Target, a bacteriocin immunity protein from Lactobacillus: MFFNKKENEAEEAFKKQLETVANDPAVKANAALSNLIEAAVKKVEKSESIRSIASNLDTQLRSNFAENELPKAVISLQLDLARYSAVGANGVVLK

Starting binder, a nanobody (VHH) of 113 residues: QVQLQESGGGLVQAGGSLRLSCAASGNISSFYLMGWYRQAPGKEREFVAAIFRGGSTYYADSVKGRFTISRDNAKNTVYLQMNSLKPEDTAVYYCASASKGYWGQGTQVTVSS

Folding the sequences together gives this model.
């Protein structure tokens, strides 16, 4: 797999974002939700595709949780996942 | 492919109001969760508000009580009513959806003191 500086920066930024969400008290209080976020962290650590991780996590959140079960931190993440699914690493690092 | 079109930005004096619109095209899955982010020059993107298809709403603390997000499900359109605007609300506002799609191009909101 070809790496570049931009892809590495995107992976680190995405991992940090996911870890911040995982540490949110409302997320920690929900084991199913916490497990999904931590699984995504592990996939980033293994350098799996950001597009794939974002798409899978979004699908799992939509499939497993009702609208009013999701903490604000997860809702903000879920909006970002749509962008990451569409444009990959560029969606994470472009400011 | 989902397309998002923001409108309603402009220049307004502090204390004024604006209403932003975001029209979504494409399939229904892009409408499940929609929201607004904003970004001022040199600052990180900030979450503003989100609304689910079922009507549940969420707001950043900095806008709660002043901004109202709503949607017209028949038109796949989301609105952001912004009242009591402050200079610190100055930013480009982006519409987003939680489906495979794109951020919109953004609409500039400028609040003069």
């Amino acid at each position: 797999m070809f790496f570049n500086k931009k892809e590495n920066e995107a992976e680190e930024a995405f991992k940090k974002q996911l870890e911040t969400v995982a540490n949110d008290p409302a997320v920690k209080a929900n084991a199913a939700l916490s497990n999904l976020i931590e699984a995504a962290v592990k996939k980033v650590e293994k350098s799996e595709s950001i597009r794939s991780i974002a798409s899978n996590l979004d699908t799992q959140l939509r499939s497993n949780f009702a609208e009013n079960e999701l903490p604000k931190a997860v809702i903000s993440l879920q909006l970002d996942l749509a962008r990451y699914s569409a444009v990959g690493a560029n969606g994470v690092v472009l400011k | 492919q989902v397309q998002l079109q923001e409108s309603g930005g402009g220049l307004v004096q502090a204390g004024g109001s604006l209403r932003l619109s975001c029209a979504a095209s494409g399939n229904i899955s892009s409408f499940y969760l929609m929201g607004w982010y904003r970004q001022a020059p040199g600052k990180e993107r900030e979450f503003v508000a989100a609304i689910f298809r079922g009507g549940s709403t969420y707001y950043a603390d900095s806008v709660k009580g002043r901004f109202t997000i709503s949607r017209d499900n028949a038109k796949n359109t989301v609105y952001l009513q912004m009242n009591s605007l402050k200079p610190e609300d100055t930013a480009v506002y982006y519409c987003a959806s939680a489906s495979k799609g794109y951020w919109g191009q953004g609409t500039q909101v400028t609040v003069s003191s």

The site was a largely helical surface on which the target's hydrophobic Ile75 and Leu79 lay among charged residues, including Arg62, Glu67, Lys72 and Asp80. The starting binder met Arg62 through CDR1 and Glu67 through CDR2, while its Leu33, Tyr37 and Phe47 gathered around Leu79. Numbering is sequential along each chain and follows no antibody scheme. All structures and binding changes were computed, not measured in the laboratory.

## Candidate 1

The substitution p.Ala98Leu enlarged a binder CDR3 residue that had grazed the target's Asp58, Gln78, Leu79 and Ala82. With the starting design as the baseline, it lowered predicted affinity. No reliable binding arrangement emerged, possibly because leucine needed more room than was available.

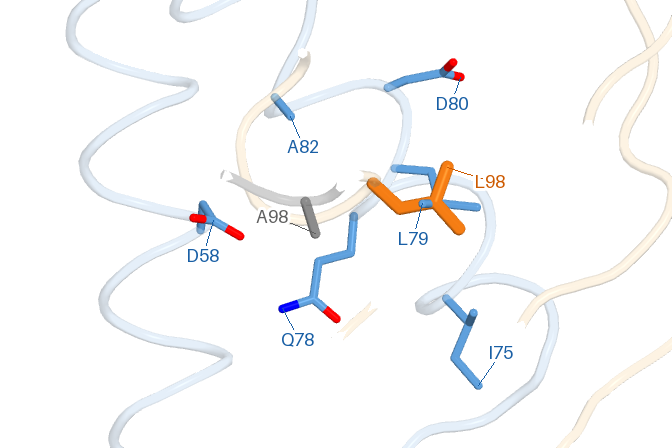
The p.Ala98Leu variant overlaid on the earlier pose, with the old side chain gray, the new one orange and target residues including Asp58, Gln78 and Leu79 blue. Each close-up shows one of several predicted models, with close polar atoms joined by dashes; a bond that most other predictions lack is treated as absent in the text.

## Candidate 2

Next, p.Ala98Gly removed the methyl group of the same lightly contacting alanine. According to the prediction, this variant bound about as well as the starting design, which was retained. Glycine still brushed the target's Asp58, Gln78 and Ala82, though not Leu79, suggesting that the methyl group contributed little.

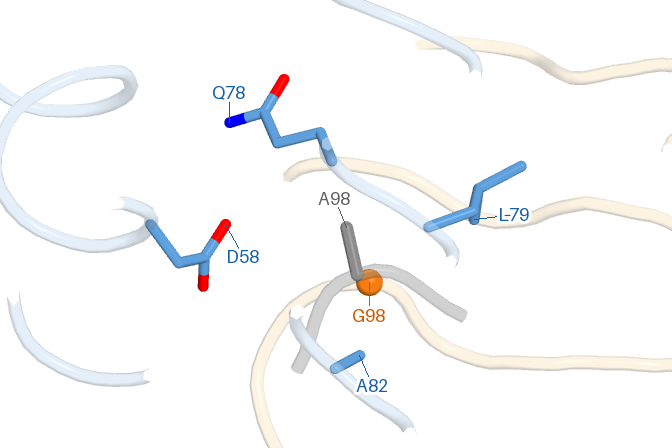
The p.Ala98Gly substitution beside target Asp58, Gln78, Leu79 and Ala82.

## Candidate 3

In CDR2, p.Gly54Ser + p.Tyr58Ile replaced a glycine whose backbone hydrogen-bonded to the target's Glu67, and a tyrosine that bonded to the Glu67 backbone and rested on Ile75. Checked in silico, the pair looked like an upgrade and became the best design so far. Ser54 hydrogen-bonded to Glu67 and Ile58 lay against target Lys72 and Ile75, while binder Leu33 lost contact with Gln78. Isoleucine plausibly suited Ile75 and the hydrocarbon stem of lysine, but neither substitution could be credited separately.

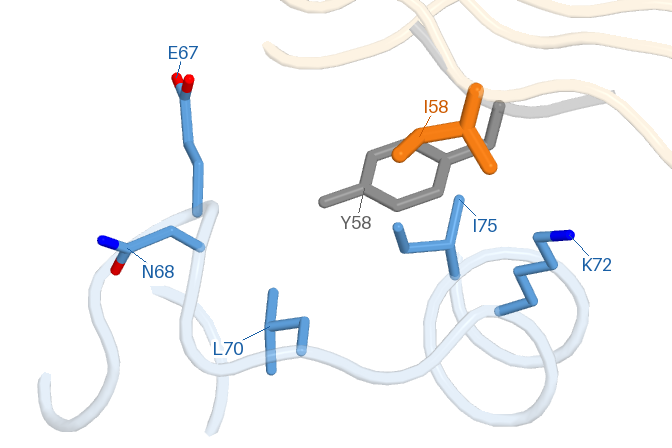
The p.Tyr58Ile substitution near target Glu67, Lys72 and Ile75.

## Candidate 4

The pair p.Ala50Gly + p.Ser97Gly trimmed a CDR2 residue just within reach of the target's Ile75 and Leu79, and a CDR3 residue similarly near Leu79 and Ala82. Relative to the best design so far, predicted affinity stayed near baseline, and neither was kept. Gly50 had no persistent partner, whereas Gly97 preserved the light contacts. Both original side chains apparently added little.

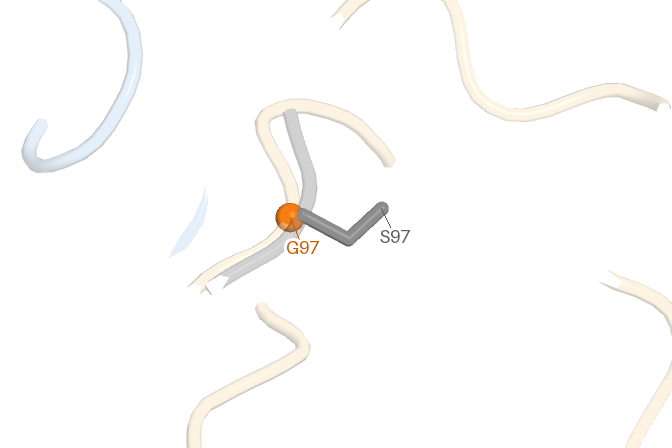
The p.Ser97Gly substitution, with no target residue close enough to draw.

## Candidate 5

Within CDR3, p.Ala96Leu + p.Ala98Tyr replaced one alanine seated against the target's Leu79 and another whose backbone now hydrogen-bonded to Arg62. The variant was predicted to bind far worse than the best design so far. It could not be placed with confidence, and crowding by one or both larger side chains was a likely cause.

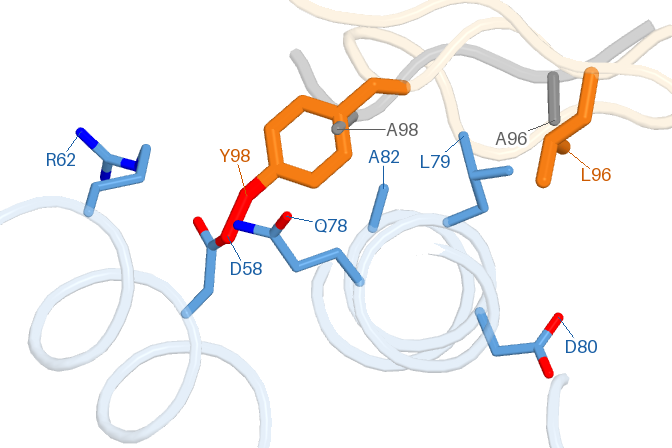
The p.Ala96Leu + p.Ala98Tyr pair near target Asp58, Arg62, Leu79 and Ala82.

## Candidate 6

In p.Leu33Phe + p.Ser97Met, the original CDR1 leucine had packed against the target's Ile75 and Leu79, and the CDR3 serine had skimmed Leu79 and Ala82. In silico, this looked like a large downgrade from the best design so far. No dependable complex was obtained. Although both new residues were hydrophobic, their size or shape may have fitted poorly around Leu79.

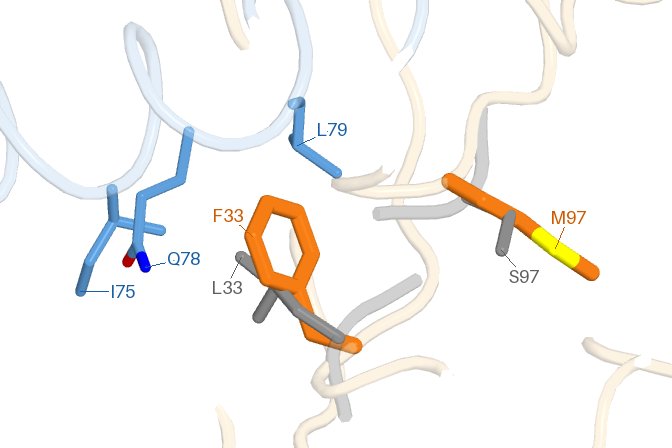
The p.Leu33Phe + p.Ser97Met variant overlaid on the earlier pose, with target Ile75, Gln78 and Leu79.

## Candidate 7

The single substitution p.Gly35Leu added a side chain in CDR1, where glycine had only just reached the target's Leu79. Against the best design so far, it sharply lowered predicted affinity. The binder's placement became uncertain, suggesting that glycine had left space needed by the target helix.

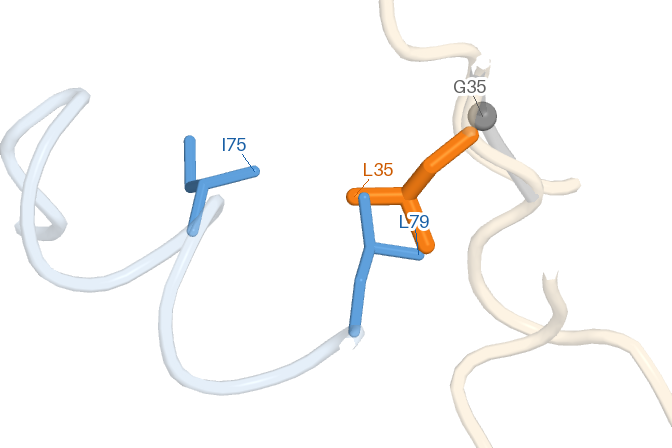
The p.Gly35Leu variant overlaid on the earlier pose, with target Ile75 and Leu79.

## Candidate 8

The pair p.Phe52Arg + p.Ala98Glu introduced two charges. Phe52 in CDR2 had leaned on the target's Glu67 and Ile75, and the Ala98 backbone had bonded to Arg62. The prediction was for weaker binding than in the best design so far.

Arg52 lay against Glu67 and hydrogen-bonded to the target backbone at Glu67 and Leu70, but lacked the Ile75 contact. Glu98 formed a salt bridge with Arg62 while approaching the target's negatively charged Asp58. Binder Leu33 and Tyr37 also gained packing against Gln78 and Asp80, respectively. Charge repulsion, bulk at position 98 or the lost hydrophobic contact may have outweighed these gains.

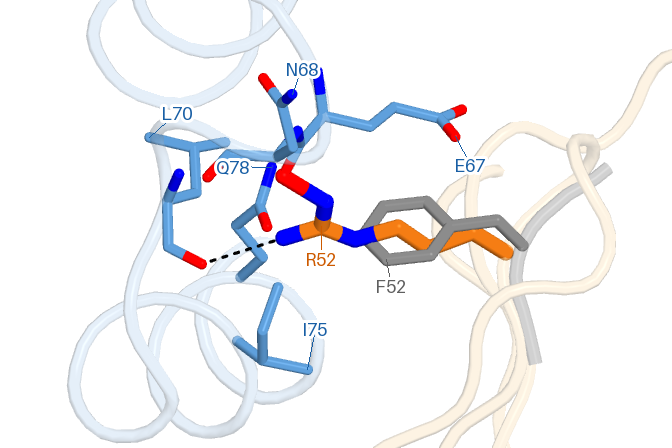
The p.Phe52Arg substitution near target Glu67, Leu70 and Ile75.

## Candidate 9

Here p.Ala98Gly recurred, now in a binder carrying Ser54 and Ile58, with the alanine backbone bonded to the target's Arg62. Computationally it looked like an upgrade on the best design so far, and it was carried forward. Glycine kept the same bond, so the contacts did not explain the gain. Its flexibility may have eased that bond's geometry, which would fit the neutral result in candidate 2, where the bond was absent.

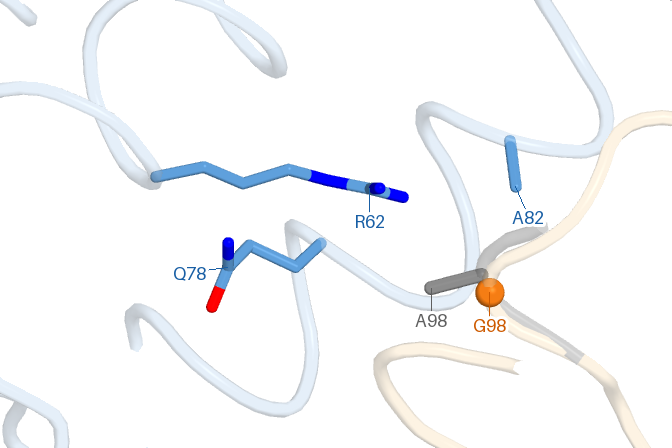
The p.Ala98Gly substitution beside target Arg62, Gln78 and Ala82.

## Candidate 10

In CDR2, p.Phe52Leu + p.Ser54Gly removed a ring that now touched the target's Glu67, Leu70 and Ile75, and a serine hydrogen-bonded to Glu67. Modelled affinity fell far below that of the best design so far. No trustworthy arrangement was found, and this pair alone could not show which loss mattered.

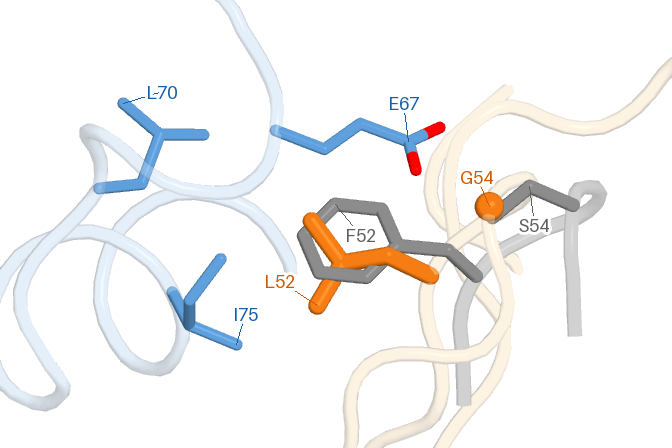
The p.Phe52Leu + p.Ser54Gly pair with target Glu67, Leu70 and Ile75.

## Candidate 11

On its own, p.Ser54Gly removed the serine bonded to the target's Glu67. This variant was predicted to bind far worse than the best design so far, and its position on the target was unresolved. Glycine had been tolerated at the start, when binder Tyr58 also bonded to Glu67. Without that tyrosine, the loop may have depended on serine for its shape or its hold on the glutamate.

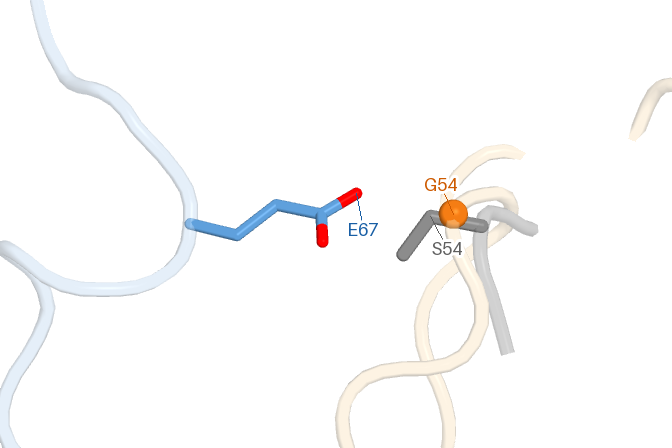
The p.Ser54Gly substitution beside target Glu67.

## Candidate 12

The other half of the pair, p.Phe52Leu, replaced the ring lying against the target's Glu67, Leu70 and Ile75. Checked in silico, it looked like a major downgrade from the best design so far. Leucine still met Glu67 and Ile75 but not Leu70, and binder Phe47 lost contact with Ile75. New hydrogen bonds from binder Tyr32 to Arg62 and from the binder's Arg53 backbone to Glu67 did not compensate. Leucine probably covered this patch less well than the ring while offering no polar group in exchange.

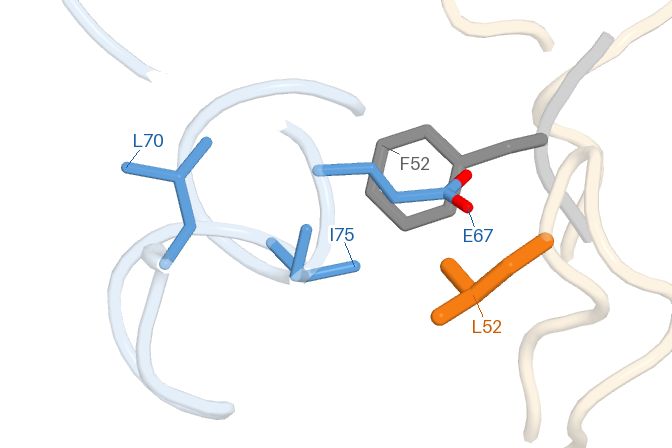
The p.Phe52Leu substitution with target Glu67, Leu70 and Ile75.

## Candidate 13

The pair p.Tyr32Gln + p.Ser56His altered a CDR1 tyrosine resting on the target's Arg62 and a CDR2 serine in marginal contact with Glu67. With the best design so far as the baseline, it greatly lowered predicted affinity. New contacts could not be assigned reliably. Loss of the aromatic face against arginine, or crowding by histidine, could have been responsible.

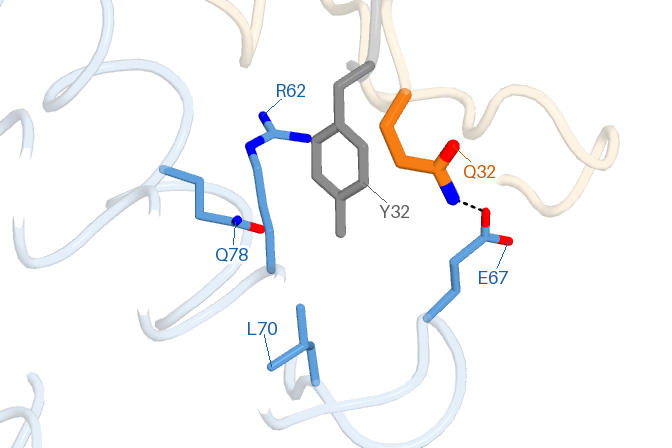
The p.Tyr32Gln substitution near target Arg62, Glu67, Leu70 and Gln78.

## Candidate 14

With p.Ser54Trp, a large aromatic group replaced the CDR2 serine bonded to the target's Glu67. According to the prediction, the variant bound much worse than the best design so far. No convincing complex resulted, consistent with a need for a small polar residue here.

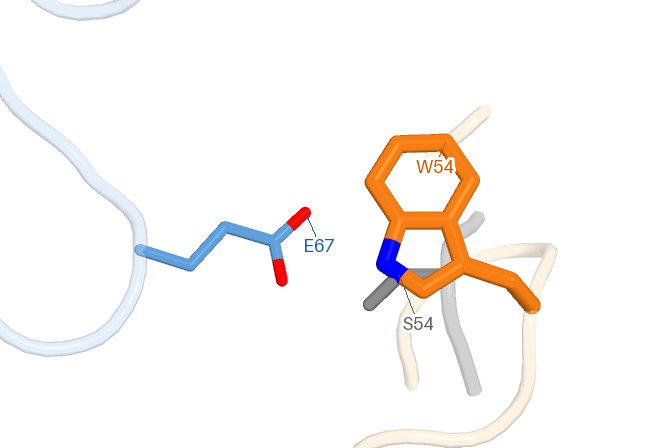
The p.Ser54Trp variant overlaid on the earlier pose, with target Glu67.

## Candidate 15

The substitution p.Ile58Ala shortened the CDR2 side chain that lay against the target's Lys72 and Ile75. In silico it looked like an upgrade, and it became the best design so far. Alanine made only a glancing contact with Ile75, so the gain was not evident from the contacts. A smaller residue may have let the loop settle more comfortably.

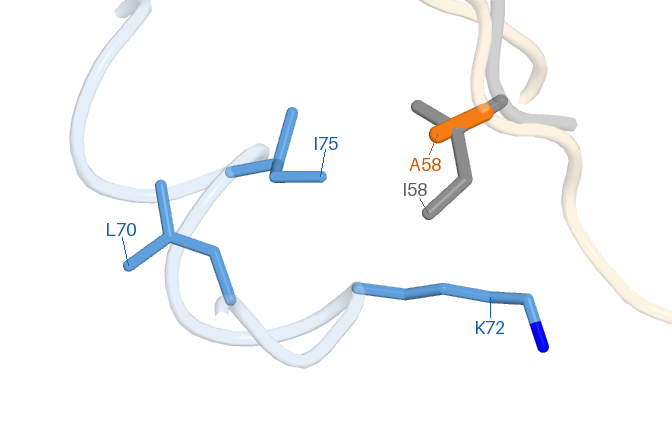
The p.Ile58Ala substitution with target Leu70, Lys72 and Ile75.

## Candidate 16

In CDR3, p.Ser99Gly replaced a serine that had brushed the target's Ala82. It raised predicted affinity over the best design so far and was kept. Gly99 lightly touched target Asp58 and Ala82, while binder Tyr32 gained packing against Asp58 and hydrogen bonds to Asp58 and Gln78. Binder Leu33, Phe47 and Phe52 lost contacts with Gln78, Ile75 and Leu70, respectively. The benefit was probably indirect, with a more flexible loop allowing the interface to shift.

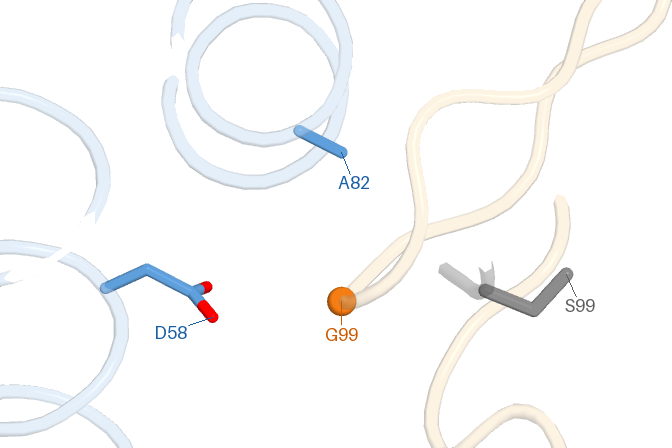
The p.Ser99Gly substitution near target Asp58 and Ala82, with the old binder overlaid on the new pose.

## Candidate 17

The pair p.Phe52Asn + p.Ser97Thr replaced the CDR2 ring against the target's Glu67 and Ile75, and the CDR3 serine at the edge of Leu79 and Ala82. The variant was predicted to bind better than the best design so far, and both substitutions were adopted.

Asn52 rested on Glu67 and hydrogen-bonded to its backbone, while Thr97 kept the serine's light contacts. Binder Tyr37 gained a bond to the Leu79 backbone, and Leu33 and Arg45 gained packing against target Gln78 and Arg83, respectively. Binder Tyr32 lost its Gln78 contacts and its packing against Asp58. A compact amide may have compensated for the ring in a way leucine could not, although its effect was not separated from that of threonine.

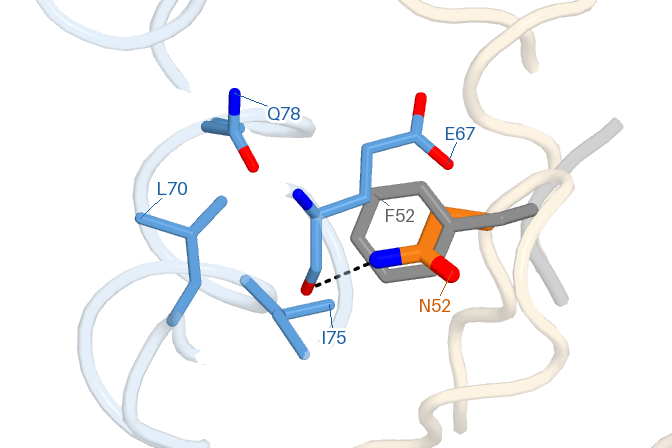
The p.Phe52Asn substitution near target Glu67, Leu70, Ile75 and Gln78.

## Candidate 18

The substitution p.Ala50Lys put a long, charged side chain in CDR2, where alanine had grazed the target's Ile75 and Leu79. Computationally it looked like a severe downgrade from the best design so far. No reliable placement was found, plausibly because lysine was too large or too costly to bury against these hydrophobic residues.

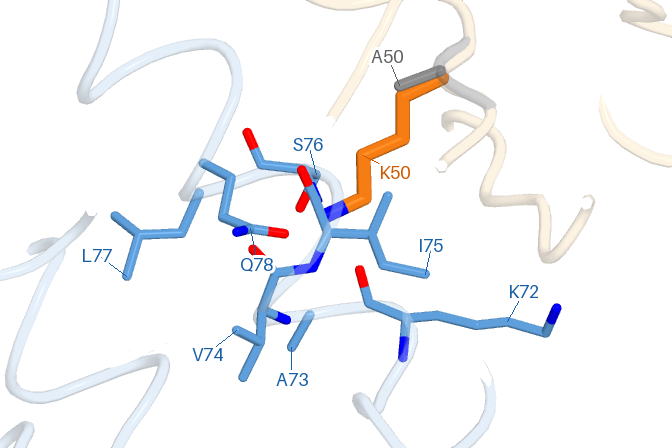
The p.Ala50Lys variant overlaid on the earlier pose, with target residues Lys72 through Gln78.

## The resulting design and the target's preferences

Candidate 17 was the best design overall and was predicted to bind far better than the start. It carried p.Phe52Asn + p.Gly54Ser + p.Tyr58Ala + p.Ser97Thr + p.Ala98Gly + p.Ser99Gly.

Final sequence: QVQLQESGGGLVQAGGSLRLSCAASGNISSFYLMGWYRQAPGKEREFVAAINRSGSTAYADSVKGRFTISRDNAKNTVYLQMNSLKPEDTAVYYCATGGKGYWGQGTQVTVSS

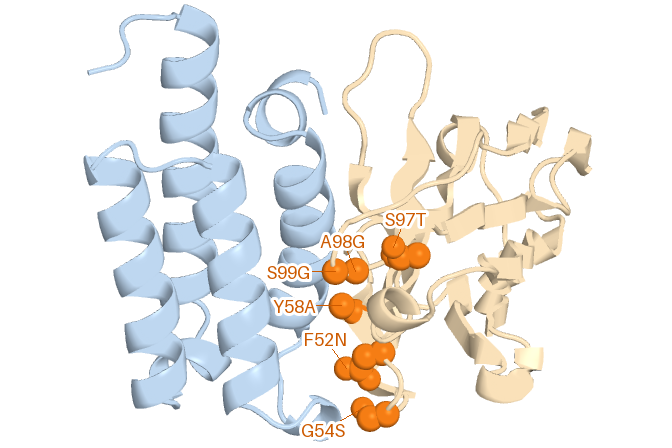
The final complex, with the target pale blue, the binder pale orange and side chains that differ from the start shown as orange spheres.

In the modelled complex, binder Leu33, Tyr37 and Phe47 surrounded the target's Leu79, and Tyr37 also hydrogen-bonded to Asp80. Binder Tyr32 bonded to Asp58 and lay against Arg62. In CDR2, Asn52, Arg53 and Ser54 converged on target Glu67 through hydrogen bonds and an Arg53 salt bridge, the Thr57 backbone bonded to Lys72, and Ala58 now sat against Lys72 and Ile75. The framework added a salt bridge from Glu44 to target Lys95 and packing from Trp103 against Ala86 and Val87, although no framework position was varied.

The predictions favored keeping the hydrophobic cluster around target Leu79 and the tyrosine at binder position 32, while presenting compact hydrogen-bonding residues to Glu67. That meant serine at binder position 54 and, at least alongside Thr97, asparagine at 52. They also favored alanine at 58 and, once CDR2 had changed, glycine at 98 and 99. They disfavored leucine at 35, 52 or 98, lysine at 50, and glycine or tryptophan at 54 after Tyr58 had been replaced. Pairs that placed much larger residues at 33 or 96 through 98 also fared poorly. Overall, the predictions favored small side chains wherever the binder only lightly touched the helix around Leu79.